The starting design was a 67-residue minibinder, set against an ATP-dependent DNA helicase RecQ zinc-binding domain-containing protein from Rhizophagus irregularis. Every structure and binding effect here was predicted by computation, and none was measured at the bench.

Target sequence: MQYYSWAGDEEALPCEKCDNCLHRQSHCPIIQDARQDALYMLRVIDAVTNYMKNNNENTTRDDIVQVFCRSKNASVIKKNLNHLDIYKENYNRILKRQEEVAYLLENLVIRDLVEVKFKLSKPTPTSQITCNLIYIGVTENAVERANIGSWIYSVRSRQK

Starting binder: MKFDEDEFNAEELVEFLKELPKENGPDAATLEVREDGRWVEVSLSPSEFLRRLLRNKTIIFRIKARQ

Structure prediction before any mutation:
């Protein structure tokens, strides 16, 4: 089972041992210092957004996450994202799970280290409006600001 | 409904969305979001809107006449 939340949104475990055996004790949280991943992701965002701008295309969340993870799926190949120098780098990620990587990107946006815009579109039914995020780039002094921030993640692990 | 602009920062988007129901007349209209298979009326702050999009990638809105 995967751990879904930072906040105290913990679901009771329907398990034969966790709640009863532990009596107010849960599995030990895994603490991660993701500073190097945050700094690397800022470099990924800068490279991807500049490349996509030169192609007159918008950058999506998946573009960033897939380059960071060096995914080999059809979307990456079709967009030629696997040809970026940063995609070819041999960076050893601290955060291994894709949802942790997506959560890191979410944190960069919330901290104003990454600029986004909201793009509205109107689907065929005329009363509905679709809104998506597009990623513009890293903000001024983002690297300096990231270096003074805290990147300690606490992940509640559920062992199988 | 027409969009002269289709890209916004969060504050601009919230202000734009506040004005959409008013443009549909005095008996218009709330802004609703598609959530879990149903329409939910929303009160938007820029930060709540951003967090919802970060989580869900896409949000679908509609303007509904008041009941």

The binder gripped the target's strands from two sides. Its first strand paired, backbone to backbone, with target Phe118 and Leu120, and its fourth with target Ile129 and Cys131. Leucines from its second helix rested on a hydrophobic patch that included target Val109, Phe118 and Leu133. This design was our first lead, and each mutant was built on, and compared with, the current lead.

## Mutant 1: positions 3, 39 and 61

With isoleucine in place of Phe3, leucine in place of Trp39 and tyrosine in place of Phe61, computed binding went down sharply. The original rings had covered target Leu120, Gln128, Ile129 and Cys131. The mutant could not be placed reliably, so no particular contact could be blamed.

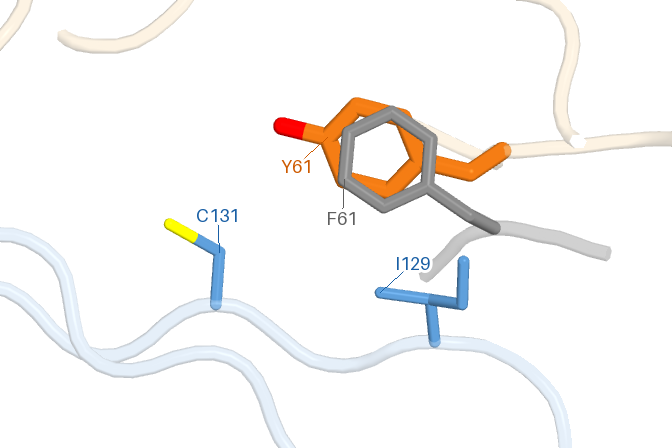
Tyrosine in place of Phe61 beside target Ile129 and Cys131, with the old side chain gray, the new one orange and target residues blue. Only one of the repeated predictions is pictured each time, with dashes for its possible hydrogen bonds; the discussion ignores those that don't recur across predictions.

## Mutant 2: positions 3, 10 and 54

A mutant with tyrosine in place of both Phe3 and Ala10, and tryptophan in place of Leu54, underperformed in silico. Position 3 left target Leu120 and Ile129, position 10 stayed on target Phe118, and position 54 lost target Ile110. The binder shifted, perhaps to accommodate the added bulk, and its salt bridges to target Lys119 disappeared.

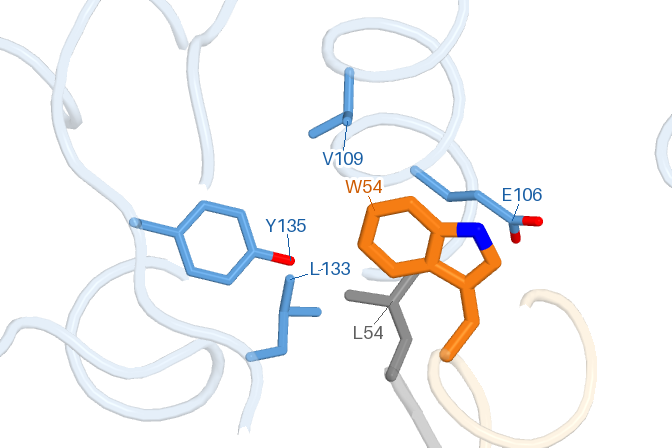
Tryptophan in place of Leu54 near target Glu106, Val109 and Leu133, with the old binder overlaid on the new pose.

## Mutant 3: position 61

On its own, tyrosine in place of Phe61 was predicted to be harmful. It kept the backbone hydrogen bond to target Ile129 and still touched target Cys131, but no longer packed against the isoleucine. A polar hydroxyl probably suited this greasy spot poorly.

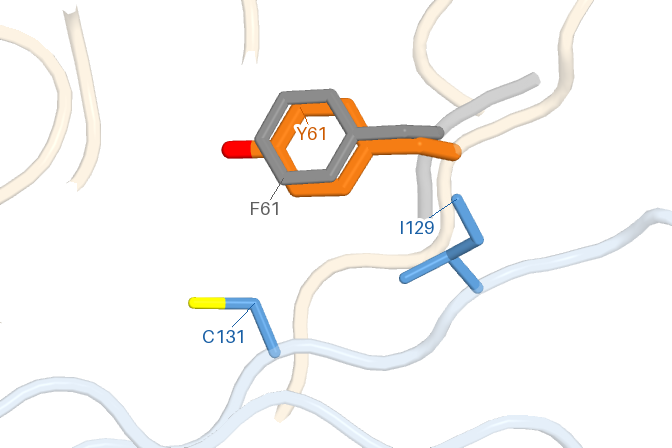
Tyrosine in place of Phe61, with target Ile129 and Cys131.

## Mutant 4: positions 10, 49 and 61

Methionine in place of both Ala10 and Phe49, with glutamate in place of Phe61, underperformed badly in silico. No trustworthy pose emerged. The first two positions had touched target Phe118, and a charge facing target Ile129 and Cys131 may have been costly, though the effects could not be separated.

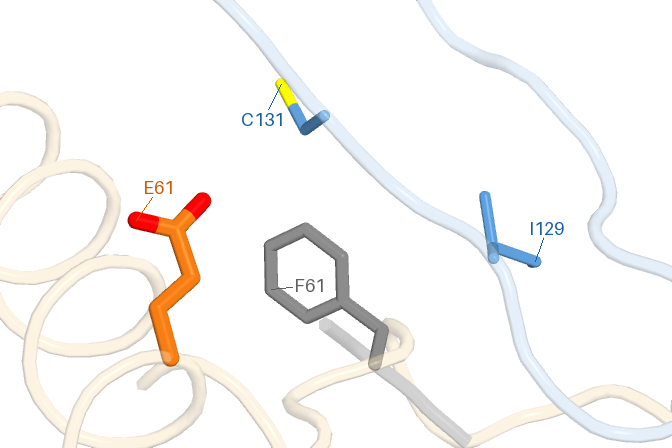
Glutamate in place of Phe61, overlaid on the earlier pose beside target Ile129 and Cys131.

## Mutant 5: position 63

Computed binding went down with histidine in place of Ile63. Either side chain merely grazed target Ser127, so local contacts did not explain the result. Farther away, the salt bridges to target Lys119 were lost, as was binder Leu50's contact with target Leu133.

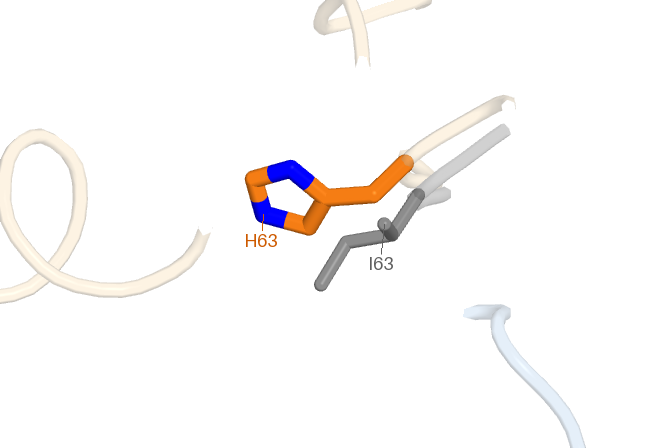
Histidine in place of Ile63, with the old binder overlaid on the new pose.

## Mutant 6: position 50

Lysine in place of Leu50 was predicted to be harmless, but was not kept. It still lay against target Phe118, while trading target Val109 and Leu133 for a salt bridge to target Asp112. The new charge pair plausibly made up for the lost packing.

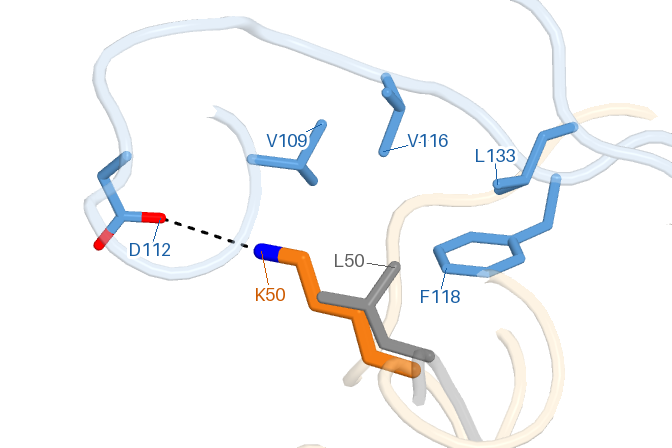
Lysine in place of Leu50 among target Val109, Asp112, Phe118 and Leu133.

## Mutant 7: positions 8, 53 and 63

Serine in place of both Phe8 and Ile63, with valine in place of Leu53, sent computed binding far down. Binder Phe8 had leaned on target Leu120, and binder Leu53 had nestled among target Phe118, Cys131, Asn132 and Leu133. Smaller side chains may have left gaps, but the new pose was too uncertain to tell.

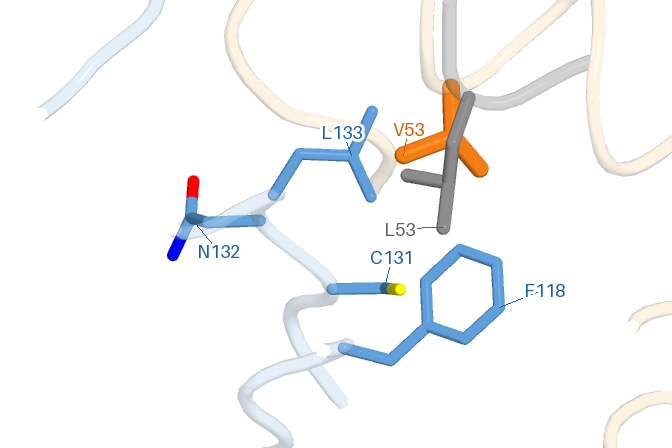
Valine in place of Leu53, with target Phe118, Cys131, Asn132 and Leu133.

## Mutant 8: positions 3, 50 and 51

Together, tyrosine in place of Phe3, methionine in place of Leu50 and proline in place of Arg51 were predicted to be harmful. The tyrosine moved to target Lys122 and Pro123, the methionine retained only target Phe118, and the proline scarcely reached target Ile110, the arginine's old partner. Proline, lacking a backbone amide hydrogen, may also have strained the helix.

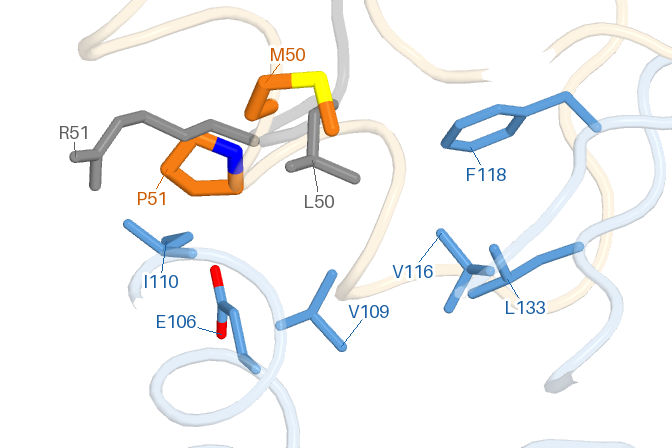
Methionine in place of Leu50 and proline in place of Arg51, near target Val109, Ile110, Phe118 and Leu133.

## Mutant 9: position 54

Asparagine in place of Leu54 underperformed in silico. It gained hydrogen bonds to target Glu106 and the backbone of target Ala102, but gave up target Val109, Ile110 and Leu133. The polar bonds apparently did not repay the loss of hydrophobic contact.

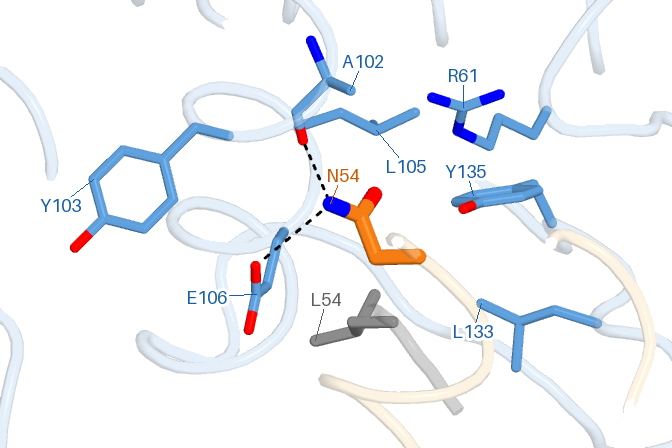
Asparagine in place of Leu54, with target Arg61, Ala102, Glu106 and Leu133.

## Mutant 10: positions 6, 57 and 61

Tyrosine in place of Asp6, aspartate in place of Lys57 and asparagine in place of Phe61 were predicted to be very harmful as a set. The old residues had supplied salt bridges to target Lys119 and Asp62, and packing against target Ile129 and Cys131. Without a dependable model of the complex, the cause remained open.

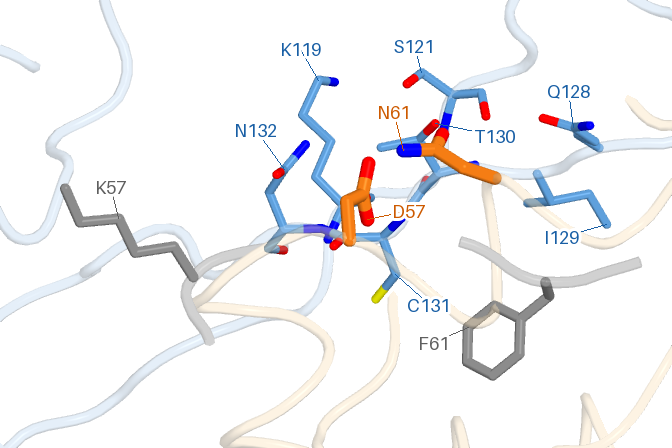
Aspartate in place of Lys57 and asparagine in place of Phe61, overlaid on the earlier pose near target Ile129, Cys131 and Asn132.

## Mutant 11: position 57

With glycine in place of Lys57, computed binding went up greatly, and this mutant became the current lead. The lysine had formed a salt bridge with target Asp62, but had also pressed against the like-charged target Arg61. Glycine instead made a backbone hydrogen bond with target Leu133. Relief of repulsion, and a flexible backbone that eased strand pairing, may both have contributed.

Salt bridges elsewhere rearranged too: binder Glu5 took over target Lys119, and binder Glu7 turned to target Lys117.

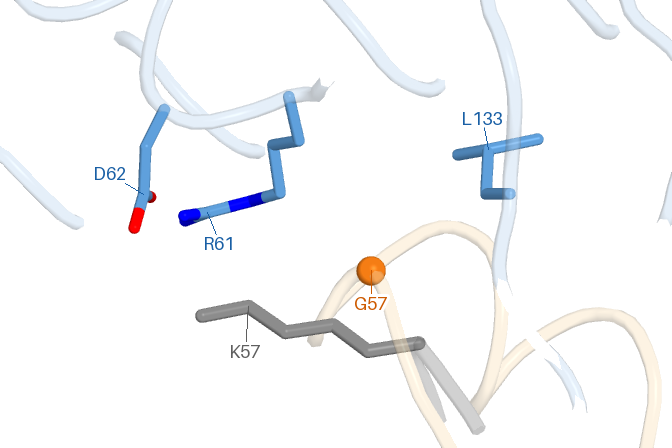
Glycine in place of Lys57, with target Arg61, Asp62 and Leu133.

## Mutant 12: position 8

Leucine in place of Phe8 left computed binding about level, so the current lead stood. Both residues hydrogen-bonded to the backbone of target Phe118 and rested on target Leu120, suggesting that an aromatic ring was unnecessary here.

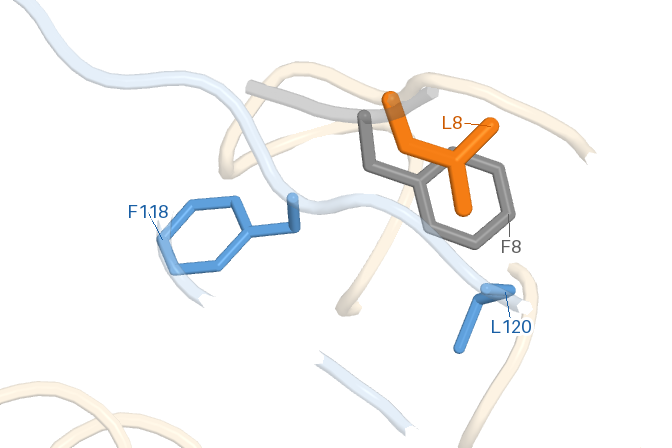
Leucine in place of Phe8, beside target Phe118 and Leu120.

## Mutant 13: position 51

Methionine in place of Arg51 was predicted to be harmless and was not carried forward. In the current lead, the arginine formed a salt bridge with target Glu106. Methionine settled on target Ile110 instead, seemingly an even exchange.

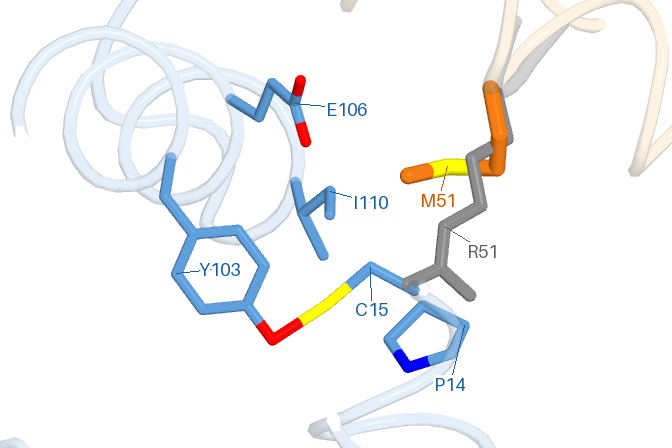
Methionine in place of Arg51, near target Glu106 and Ile110.

## Mutant 14: positions 7, 10 and 11

Computed binding went down with arginine in place of both Glu7 and Glu11 and tyrosine in place of Ala10. Position 7 exchanged its salt bridge to target Lys117 for a hydrogen bond to target Asn58. The tyrosine made fuller contact with target Phe118, while position 11 hardly reached the target. Positive charge beside target Lys117 may have hurt, but was never tested alone.

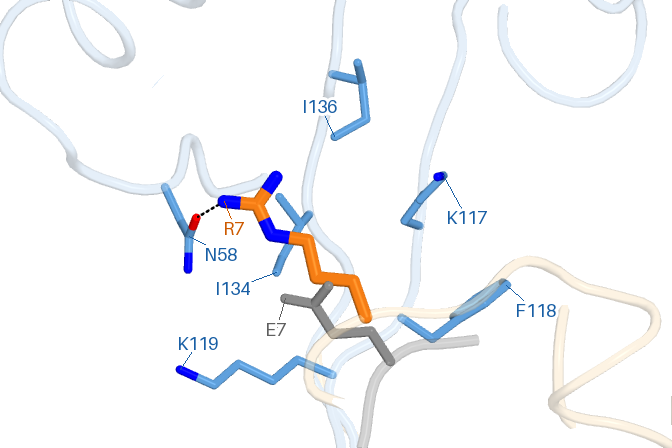
Arginine in place of Glu7, with target Asn58, Lys117, Lys119 and Ile134.

## Mutant 15: positions 6, 61 and 62

The mutant with leucine in place of both Asp6 and Arg62, and isoleucine in place of Phe61, underperformed in silico. Backbone bonds to target Leu120 and Ile129 survived, but position 61 stopped packing against the latter, and position 62 lost its faint contacts. Losing the ring was one plausible cause.

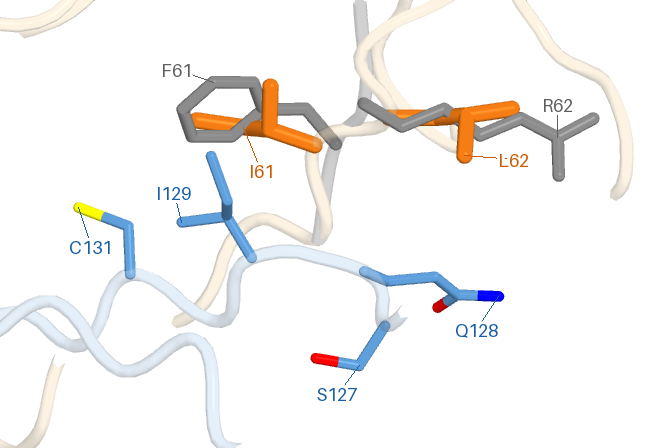
Isoleucine in place of Phe61 and leucine in place of Arg62, near target Ser127, Gln128, Ile129 and Cys131.

## Mutant 16: position 7

Isoleucine in place of Glu7 roughly matched the current lead in silico and was not adopted. It still lay along target Lys117 and Lys119, so the lost salt bridge to the former apparently mattered little.

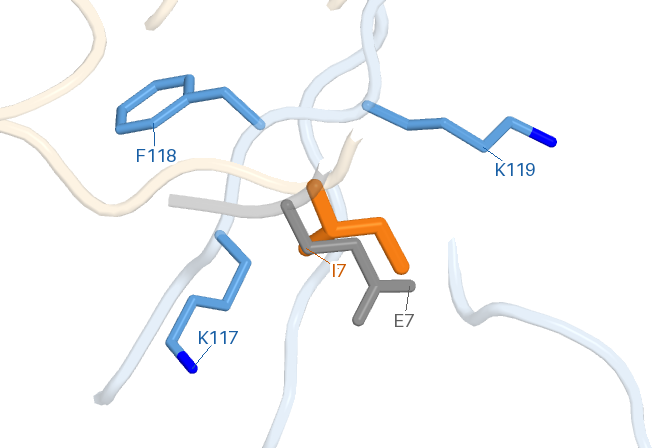
Isoleucine in place of Glu7, beside target Lys117, Phe118 and Lys119.

## Mutant 17: position 3

Computed binding hardly moved with tyrosine in place of Phe3, and the phenylalanine stayed. It had touched target Leu120, Ser121 and Ile129, whereas tyrosine found no lasting partner. The contacts did not explain why this loss was tolerated.

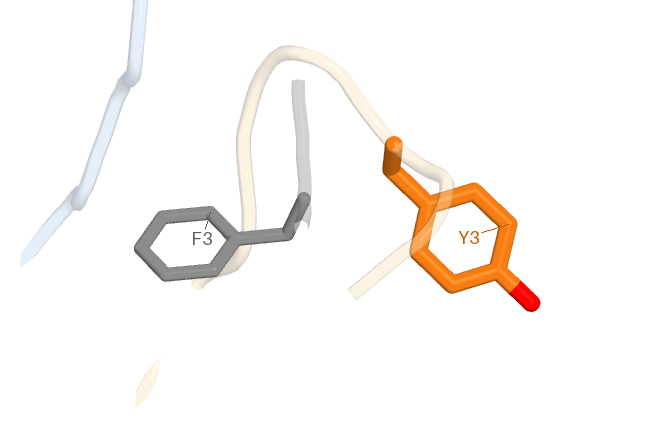
Tyrosine in place of Phe3, with the old binder overlaid on the new pose.

## Mutant 18: positions 4, 55 and 61

Glutamate in place of both Asp4 and Arg55, with leucine in place of Phe61, underperformed severely in silico. Position 4 lost its backbone bond to target Lys122. Position 55 lost both a hydrogen bond to target Arg61 and a salt bridge to target Glu106, which its new negative charge may have repelled. Position 61 again kept its backbone bond to target Ile129 without the packing. Any of these could have contributed.

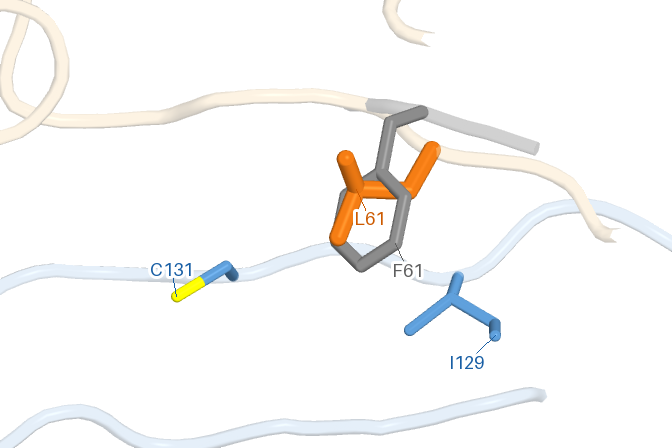
Leucine in place of Phe61, with target Ile129 and Cys131.

## Mutant 19: positions 4, 6 and 8

With histidine in place of Asp4, methionine in place of Asp6 and leucine in place of Phe8, the mutant outperformed the current lead in silico and replaced it. All three positions kept their backbone bonds. The histidine added packing against target Pro123, and the methionine against target Leu120. Since the leucine alone had been neutral, the gain probably involved one or both aspartate replacements, though neither was isolated.

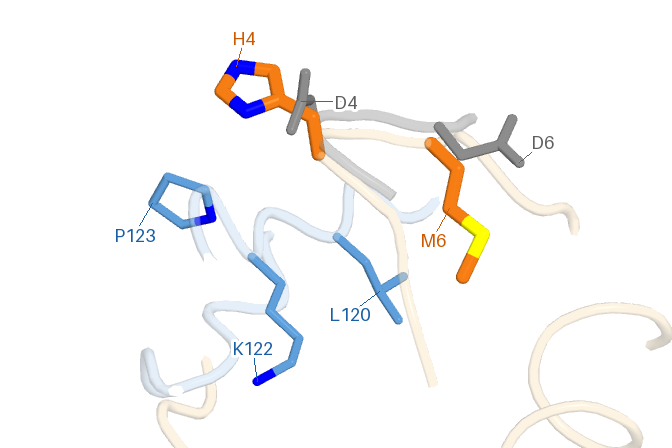
Histidine in place of Asp4 and methionine in place of Asp6, with target Leu120, Lys122 and Pro123.

## What the target wanted

Mutant 19 was the best design overall. Carrying His4, Met6, Leu8 and Gly57, it far outperformed the starting design in silico.

Final binder: MKFHEMELNAEELVEFLKELPKENGPDAATLEVREDGRWVEVSLSPSEFLRRLLRNGTIIFRIKARQ

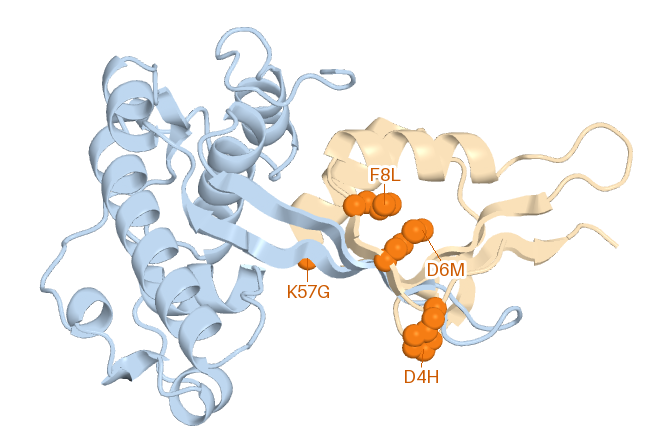
The whole final complex, with the target pale blue, the binder pale orange and side chains that differ from the start as orange spheres.

The predictions favored backbone pairing along both target strands: binder positions 4, 6 and 8 with target Lys122, Leu120 and Phe118, and binder positions 57, 59 and 61 with target Leu133, Cys131 and Ile129. The clearest single preference was for glycine over lysine at binder position 57, next to target Arg61.

Around that framework, they favored hydrophobic packing. Binder Leu54 did better than asparagine, and every mutant that replaced binder Phe61 fared worse, although only tyrosine was tried alone. Binder Leu53 covered target Phe118 and Cys131, while binder Met6 and Leu8 covered target Leu120. Binder positions 3, 7, 50 and 51 each tolerated a substitution.

The changes to avoid, by these predictions, were a small polar residue at binder position 54, a hydroxyl on the ring at 61 and histidine at 63. With less certainty, because they came in combinations, the same went for shrinking binder Leu53, putting proline in the second helix and reversing the charge of binder Arg55 beside target Glu106.